The target is a DUF4377 domain-containing protein from Seonamhaeicola, and the binder is a nanobody, a single antibody domain of 124 residues. Both chains are numbered sequentially from their first residue, so the nanobody numbers follow no antibody scheme.

Target sequence: MKALYLIVLFFGIVSNNNADQNTETVKAIFDFHDDGTFYFIDSADENETYTFLKADENAFKTYDLTDSKYEGKVFNITYRVETEKDDFDEDYDVWIIIKLDMVK

Starting design: QVQLQESGGGLVQAGGSLRLSCATSTHLSRFDTMAWFRQAPGKEREFVAVLRLAGDRTDYANSVKNRFTISRDNAKNTVYLQMNSLKPEDTAVYYCAALRPGRTSHNPDYYDNWGQGTQVTVSS

A model of the two together, with the target as the first chain:
Amino acid sequence: MKALYLIVLFFGIVSNNNADQNTETVKAIFDFHDDGTFYFIDSADENETYTFLKADENAFKTYDLTDSKYEGKVFNITYRVETEKDDFDEDYDVWIIIKLDMVK
Amino acid sequence: QVQLQESGGGLVQAGGSLRLSCATSTHLSRFDTMAWFRQAPGKEREFVAVLRLAGDRTDYANSVKNRFTISRDNAKNTVYLQMNSLKPEDTAVYYCAALRPGRTSHNPDYYDNWGQGTQVTVSS
């Protein structure tokens, strides 16, 4: 069975003018970082988790999540999802952090 | 194409034990999460156990806590479900599932790779 990733994000404006098309925001607790991957737990449901494989160049400008001091802190995470090919030439989704805002 | 294959099911008396295996066709490191679900006839597929591979973090359905243990063997690309103190209520087809990085849940709808299932039958 092929893994079919039908990630149909709500399309925002079909506008070539906005850099934030297909972005979403979640509120989550920073769990830990491991080898460039950032792990979070949903702030409202501990059974829901988020794993981000990448972060944009400026995503960590304010809060550098490679620093373990942020473990347990709550963030609003703005992210996008891109499709890439794995080593088996199969599509998979890459969740990418764009912006972090700490929730006090 | 990634393949998951369960094995180890069978018929066992109440109070007995079984160990299920889920062999993958790729390195386990390609996944974020491996999980076991089960489905009894006429019921919805329900969460049993989950292993988040980074950090070996586990969680279990309340109905199986302290009786079932999820574990892994990276060298064999295999995840296990040790099932002890089995009850007739544990009778079901058991499925392993895998999810690449992204969003994970106890909800089966988020899992994108599934095995074909193995039957476990617990007689009284």
């Amino acid at each position: 069975m092929k893994a079919l990733y039908l990630i149909v994000l709500f399309f925002g404006i079909v506008s070539n003018n906005n850099a934030d098309q297909n972005t979403e925001t979640v509120k989550a607790i920073f769990d830990f970082h491991d080898d460039g991957t950032f792990y979070f737990i949903d702030s409202a449901d501990e059974n829901e988790t988020y794993t981000f494989l990448k972060a944009d160049e400026n995503a960590f400008k304010t809060y550098d999540l490679t620093d373990s001091k942020y473990e347990g802190k709550v963030f609003n995470i703005t992210y996008r999802v891109e499709t890439e090919k794995d080593d088996f030439d199969e599509d998979y989704d890459v969740w990418i952090i764009i912006k972090l805002d700490m929730v006090k | 194409q990634v393949q998951l294959q369960e094995s180890g099911g069978g018929l066992v008396q109440a109070g007995g034990s079984l160990r299920l295996s889920c062999a993958t066709s790729t390195h386990l490191s390609r996944f974020d999460t491996m999980a076991w679900f089960r489905q009894a006839p006429g019921k919805e597929r329900e969460f049993v156990a989950v292993l988040r591979l980074a950090g070996d973090r586990t969680d279990y359905a309340n109905s199986v806590k302290n009786r079932f243990t999820i574990s892994r063997d990276n060298a064999k690309n295999t995840v296990y479900l040790q099932m002890n103190s089995l009850k007739p209520e544990d009778t079901a087809v058991y499925y392993c599932a895998a999810l690449r990085p992204g969003r994970t849940s106890h909800n089966p709808d988020y899992y994108d790779n599934w095995g074909q299932g193995t039957q476990v039958t617990v007689s009284s």

The nanobody lies across a face of the target built mostly from strands, where acidic residues sit among aromatic ones. Its third loop, CDR3, runs beside the target strand from Glu48 to Thr51. Binder Gly102 and Thr104 pair with target Thr51 and Thr49, backbone to backbone, while binder Arg103 forms a salt bridge with target Glu48 and binder Arg100 one with target Asp86. From CDR2, binder Arg52 and Arg57 both reach target Asp31, and binder Ala54 rests on target Phe32 and Tyr39. From CDR1, binder Arg30 pairs with target Asp87 and binder Asp32 with target Thr51. The structures and binding effects described here are believable, but all are computed and none is measured, so whether any of these designs really binds is unknown.

Each candidate below changes the best design so far, called the parent. The starting design is the first parent.

The first candidate carries D32F, in CDR1, and it is inferior to the parent by the score. In the parent, binder Asp32 hydrogen bonds to target Thr51 and lies against it. The model finds no dependable position for the phenylalanine, so its contacts cannot be read. A likely reason for the drop is that an aromatic ring cannot replace the hydrogen bond that the acid gives to a polar threonine.

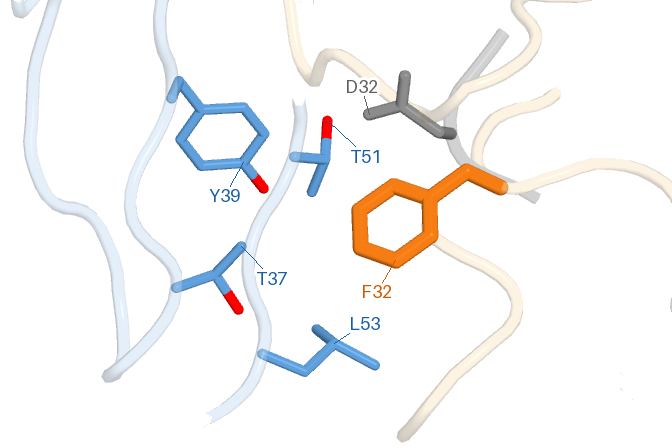
Mutation D32F beside target residues Thr37, Tyr39, Thr51 and Leu53, with the old side chain in gray, the new one in orange and the target in blue. Each close-up shows one of several predicted models, with close polar atoms joined by dashes; a bond that most other predictions lack is treated as absent in the text.

The next candidate moves to CDR2 with R57A, and computed binding goes down. Binder Arg57 makes a salt bridge with target Asp31 and also lies against target Phe32. Alanine is small and uncharged, and its placement in the model is uncertain. The loss probably reflects the missing positive charge opposite Asp31.

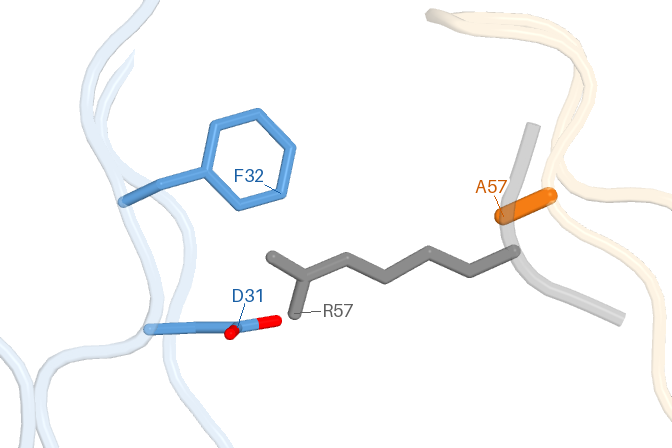
Mutation R57A, drawn with target residues Asp31 and Phe32.

R57H puts a histidine at the same position of the same parent. By the score this candidate is inferior too. Histidine keeps a ring that could in principle lie against target Phe32, but the model does not place it reliably. Since histidine is mostly uncharged at neutral pH, it may be too weak a partner for target Asp31.

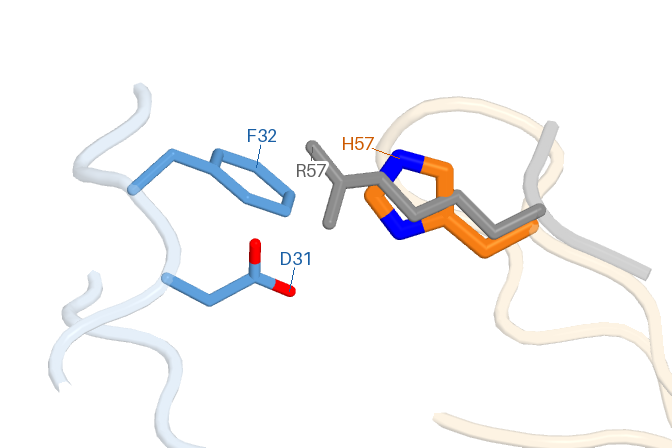
Mutation R57H, drawn with target residues Asp31 and Phe32.

With R57S, the arginine gives way to a small polar side chain, and again computed binding goes down. Serine can hydrogen bond but carries no charge, and its pose is not settled either. Alanine, histidine and serine differ in size and polarity, yet all three lack arginine's full positive charge, which is the simplest reading of their shared result.

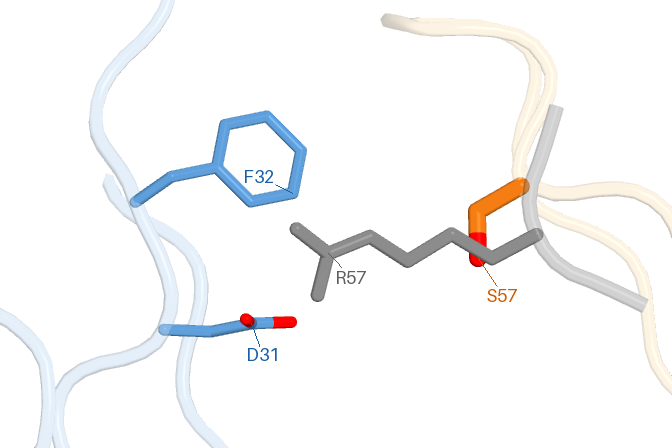
Mutation R57S, drawn with target residues Asp31 and Phe32.

In CDR3, T104S trims a threonine to a serine, and the candidate is superior to the parent by the score. Binder Thr104 pairs with target Thr49 through the backbone and adds a second hydrogen bond to the same residue. Serine keeps the backbone pairing, while the second bond is no longer seen. The contacts therefore do not explain the gain. Ser104 is carried forward in the new parent.

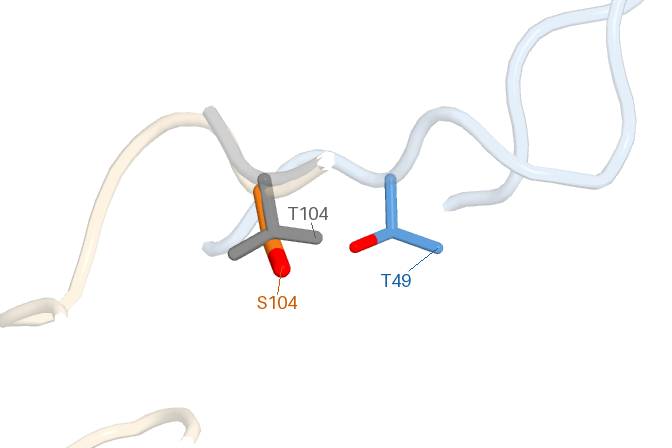
Mutation T104S, drawn with target residue Thr49.

D109V/Y111R/D112F changes three residues near the end of CDR3, and computed binding goes down sharply. None of the three original side chains has a steady contact with the target, and none of the replacements is placed with confidence. The set removes two negative charges and adds a positive one, which may disturb the loop itself, but the three mutations cannot be told apart here.

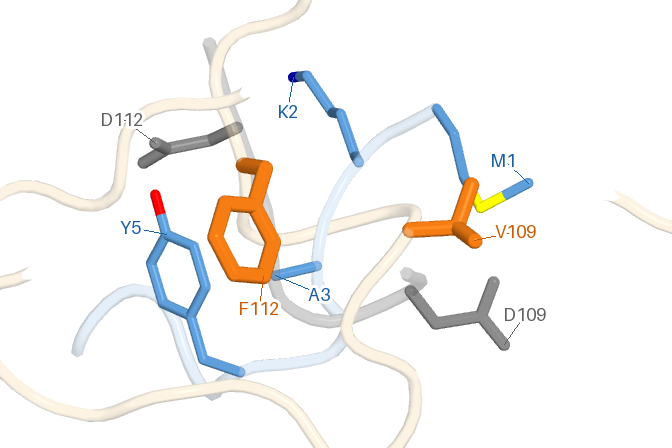
Mutations D109V and D112F, laid onto the earlier design's pose near target residues Met1, Lys2, Ala3 and Tyr5.

D32F returns, now on the parent that carries Ser104. This candidate is far inferior by the score. Binder Asp32 still has its hydrogen bond to target Thr51 in the parent, and the phenylalanine once more has no trustworthy position. The same explanation serves as before: the site seems to want a polar, acidic side chain rather than a large greasy one.

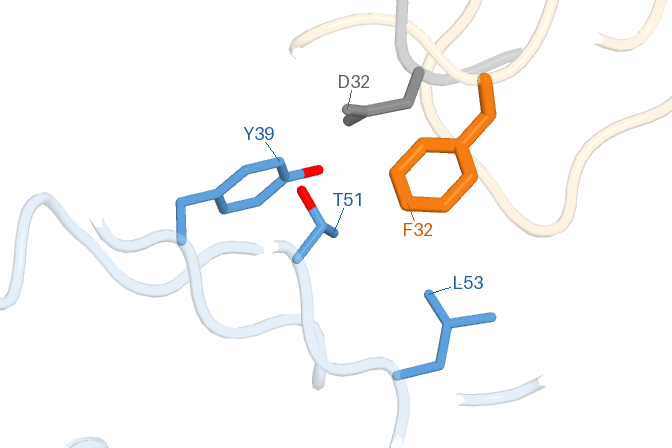
Mutation D32F on the Ser104 parent, drawn with target residues Tyr39, Thr51 and Leu53.

S105R replaces a small CDR3 side chain with a long, positively charged one, and computed binding falls a long way. Binder Ser105 hydrogen bonds to target Glu48 in the parent. Arginine might look like a better match for that acid, but the model cannot say where it goes. Its bulk may be the problem, as serine is far smaller.

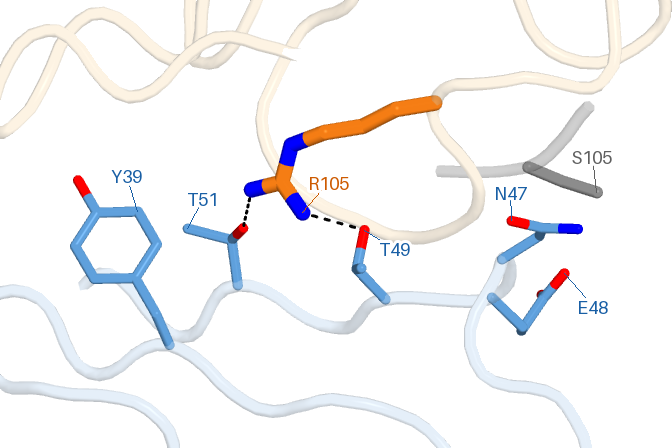
Mutation S105R, drawn with target residues Tyr39, Asn47, Glu48, Thr49 and Thr51.

P101K also brings a positive charge into CDR3, and by the score the candidate is far inferior to its parent. Binder Pro101 nestles against target Thr51 and Leu53. No reliable pose emerges for the lysine. A charged side chain is probably a poor substitute for a compact nonpolar one beside a leucine.

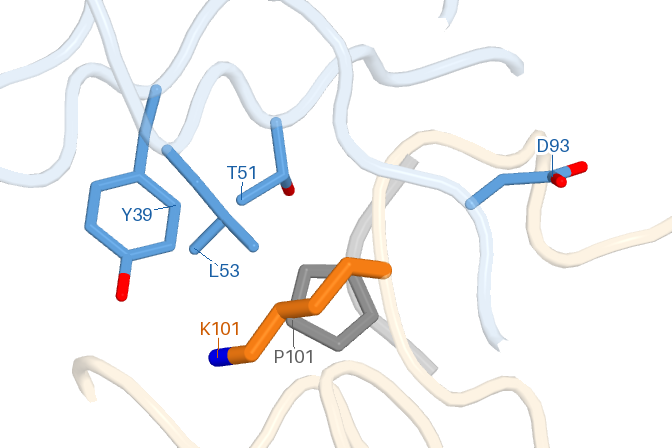
Mutation P101K, drawn with target residues Tyr39, Thr51, Leu53 and Asp93.

G55R gives CDR2 a long side chain where there was none, and the candidate is far superior by the score. Binder Gly55 has no steady contact with the target, whereas Arg55 lies against target Phe32. Nearby, the side chain of binder Arg52 gains a hydrogen bond to the backbone of target Asn47. Arginine's flat, charged end is well suited to resting on an aromatic ring, which may account for part of the gain. Arg55 joins Ser104 in the new parent.

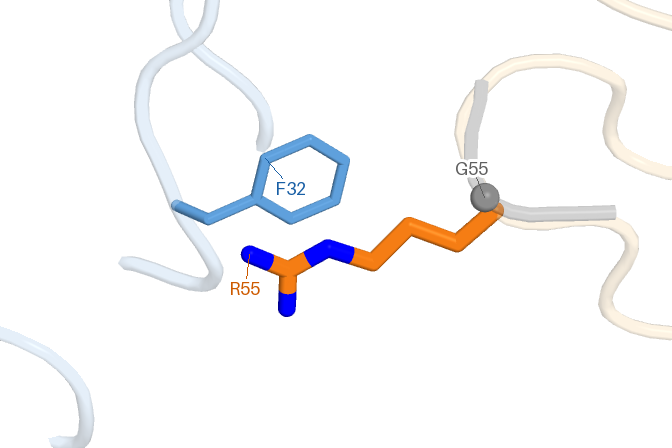
Mutation G55R, drawn with target residue Phe32.

D109E lengthens an acidic side chain in CDR3, and computed binding stays about where it was. Neither aspartate nor glutamate makes a steady contact with the target here. With the charge unchanged and nothing touching, a flat result is what one would expect. The parent keeps Asp109.

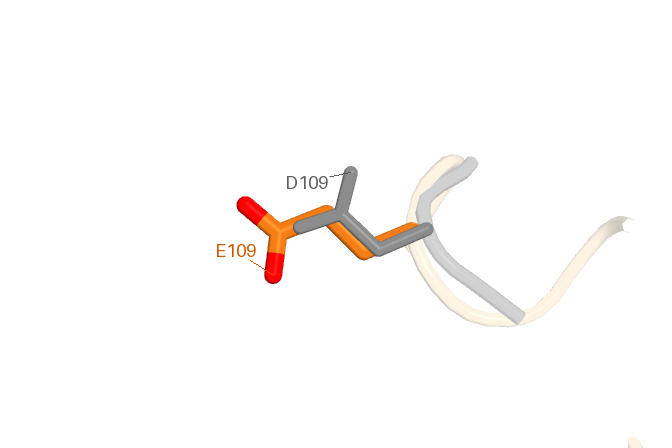
Mutation D109E, with no target residue close enough to be drawn.

D56G/L99A/Y110F combines one change in CDR2 with two in CDR3, and the candidate is inferior to the parent by the score. Positions 56 and 99 have no steady contact before or after, and residue 110 only grazes target Glu48 either way. Around them, binder Arg103 and Ser105 now lie against Glu48 and binder Ser104 gains a hydrogen bond to target Thr49, while Ser105 loses its hydrogen bond to Glu48. These mixed shifts do not explain the drop, and no one mutation can be blamed.

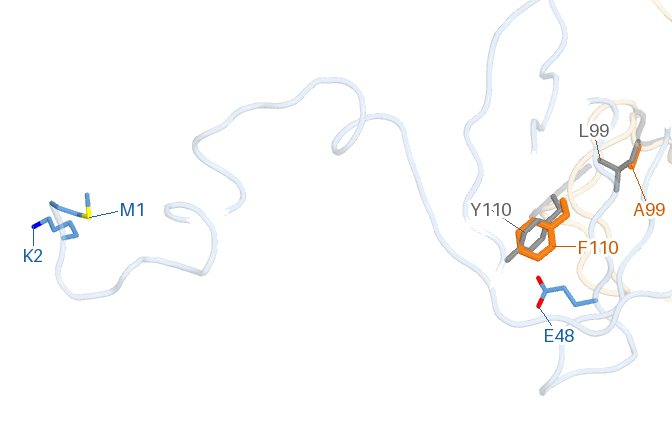
Mutations Y110F and L99A, drawn with target residues Met1, Lys2 and Glu48.

G102L adds a bulky side chain at a glycine in CDR3, and computed binding drops steeply. Through its backbone, binder Gly102 pairs with the backbone of target Thr51. The leucine has no confident placement, so the fate of that pairing is unknown. A plausible cause is crowding, because glycine has no side chain to keep clear of the target strand.

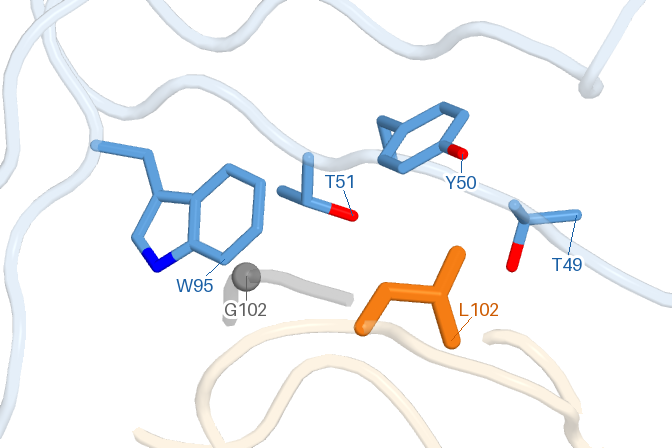
Mutation G102L, drawn with target residues Thr49, Tyr50, Thr51 and Trp95.

A54P/H106I/N107P alters one residue in CDR2 and two in CDR3, and this candidate is superior by the score. Binder Pro54 rests on target Phe32 and Tyr39 as Ala54 did, and Ile106 covers target Asn47 as His106 did. Position 107 has no steady contact in either design. Elsewhere, binder Tyr110 gains a hydrogen bond to target Glu48 and binder Arg103 lies closer against that residue, while binder Arg30, Asp32 and Arg52 give up some packing against target Phe88, Thr51 and Thr49. The prolines may stiffen their loops, but the credit belongs to the set. All three mutations pass into the new parent.

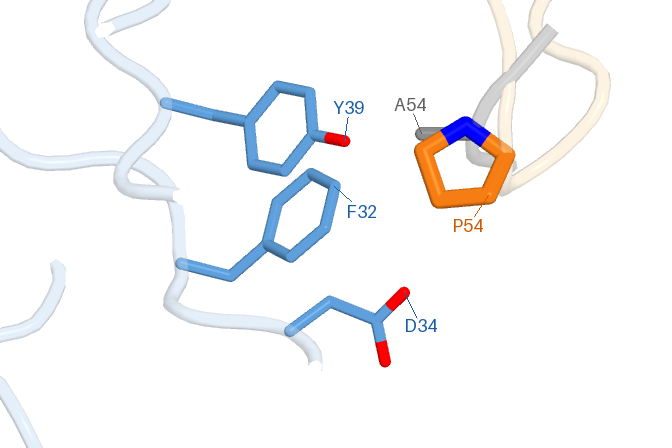
Mutation A54P, drawn with target residues Phe32, Asp34 and Tyr39.

P54H/D109W/Y110V touches CDR2 and CDR3 together, and computed binding goes down by a large step. In the parent, binder Pro54 covers target Phe32 and Tyr39, Asp109 has only a fleeting contact with target Met1, and Tyr110 hydrogen bonds to target Glu48. None of the three new side chains settles in the model. Valine's side chain cannot hydrogen bond, so the link to Glu48 may be part of the loss, though the mutations are not separated.

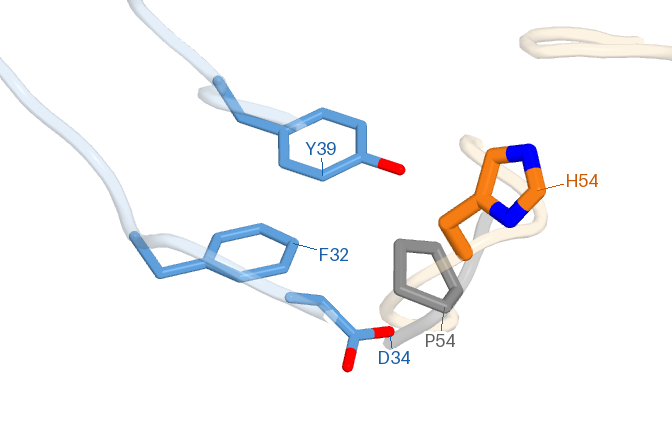
Mutation P54H, drawn with target residues Phe32, Asp34 and Tyr39.

R55E reverses the charge at position 55 in CDR2, and the candidate is far inferior by the score. Binder Arg55 lies against target Phe32, whereas the glutamate has no dependable pose. A negative side chain is likely to be unwelcome on a target face that already holds acids such as Asp31.

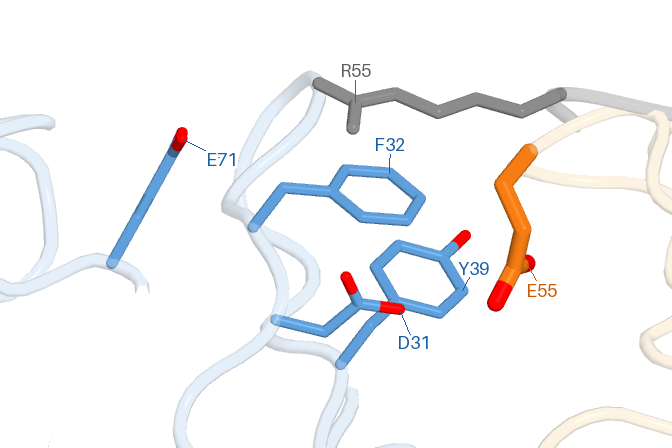
Mutation R55E, laid onto the earlier design's pose near target residues Asp31, Phe32, Tyr39 and Glu71.

R55I keeps some bulk at the same position but removes the charge, and once again computed binding goes down sharply. Isoleucine is nonpolar and might be expected to suit target Phe32, yet the model does not place it with confidence. Glycine, glutamate and isoleucine all score below arginine here, which suggests that its positive charge matters as well as its reach.

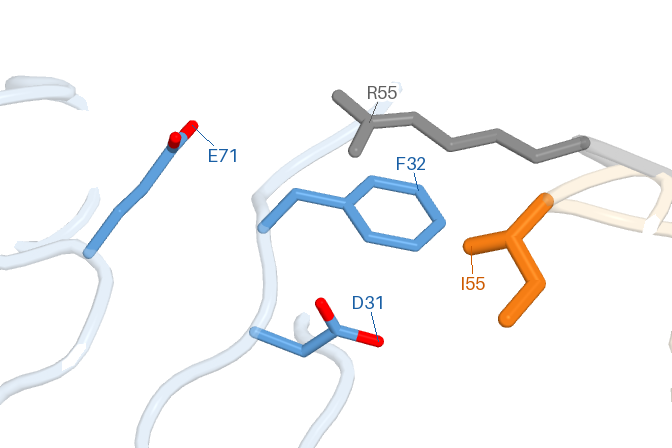
Mutation R55I, laid onto the earlier design's pose near target residues Asp31, Phe32 and Glu71.

P101S puts a small polar residue where binder Pro101 meets target Thr51 and Leu53, and by the score the candidate is far inferior to the parent. The serine's position is unresolved. Like lysine before it, serine is polar, and it probably covers Leu53 less well than proline does.

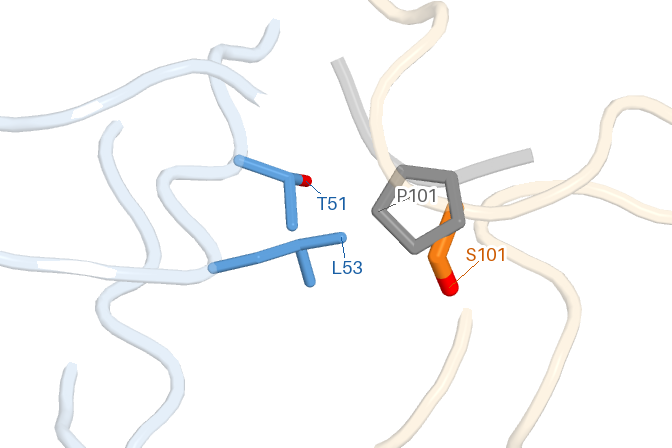
Mutation P101S, drawn with target residues Thr51 and Leu53.

The best design is therefore the parent that carries T104S, G55R and A54P/H106I/N107P, and by the score it is far superior to the starting design.

Final design: QVQLQESGGGLVQAGGSLRLSCATSTHLSRFDTMAWFRQAPGKEREFVAVLRLPRDRTDYANSVKNRFTISRDNAKNTVYLQMNSLKPEDTAVYYCAALRPGRSSIPPDYYDNWGQGTQVTVSS

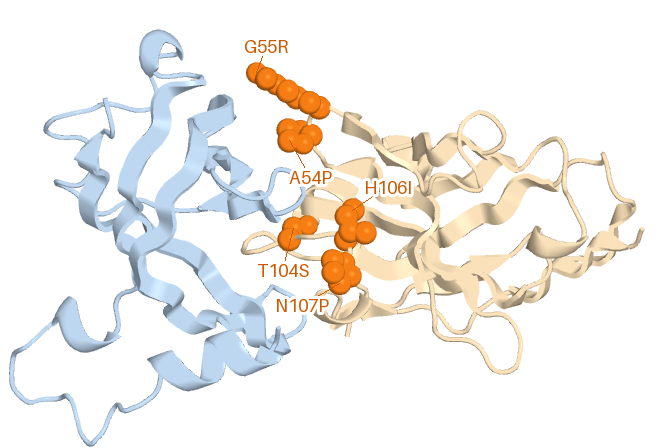
The whole final complex, with the target in pale blue, the binder in pale orange and the side chains that differ from the start as orange spheres.

For this target, the predictions favor a binder that meets the acidic residues with well-placed positive charge. Arginine at position 57 faces Asp31, and alanine, histidine and serine all fare worse there. Arginine at 55 lies over Phe32 and outscores glycine, glutamate and isoleucine. Binder Arg30, Arg100 and Arg103 pair with Asp87, Asp86 and Glu48; they are never varied, so their value is inferred from their contacts alone. Positive charge is not welcome everywhere, since lysine at 101 and arginine at 105 both cost a great deal.

Along the strand from Glu48 to Thr51, the predictions favor small, compact residues in CDR3: proline at 101 against Thr51 and Leu53, glycine at 102 for backbone pairing, serine rather than threonine at 104, and serine at 105. Polar replacements at 101 and bulk at 102 or 105 are best avoided. In CDR1, position 32 calls for aspartate facing Thr51, not phenylalanine.

Other lessons are looser. Proline at 54, isoleucine at 106 and proline at 107 help as a set, with the first two covering Phe32, Tyr39 and Asn47. Tyrosine at 110 can hydrogen bond to Glu48, and both sets that replace it lose ground, but neither isolates it. At 109, glutamate does as well as aspartate, while the sets that place valine or tryptophan there do badly for reasons that remain unassigned.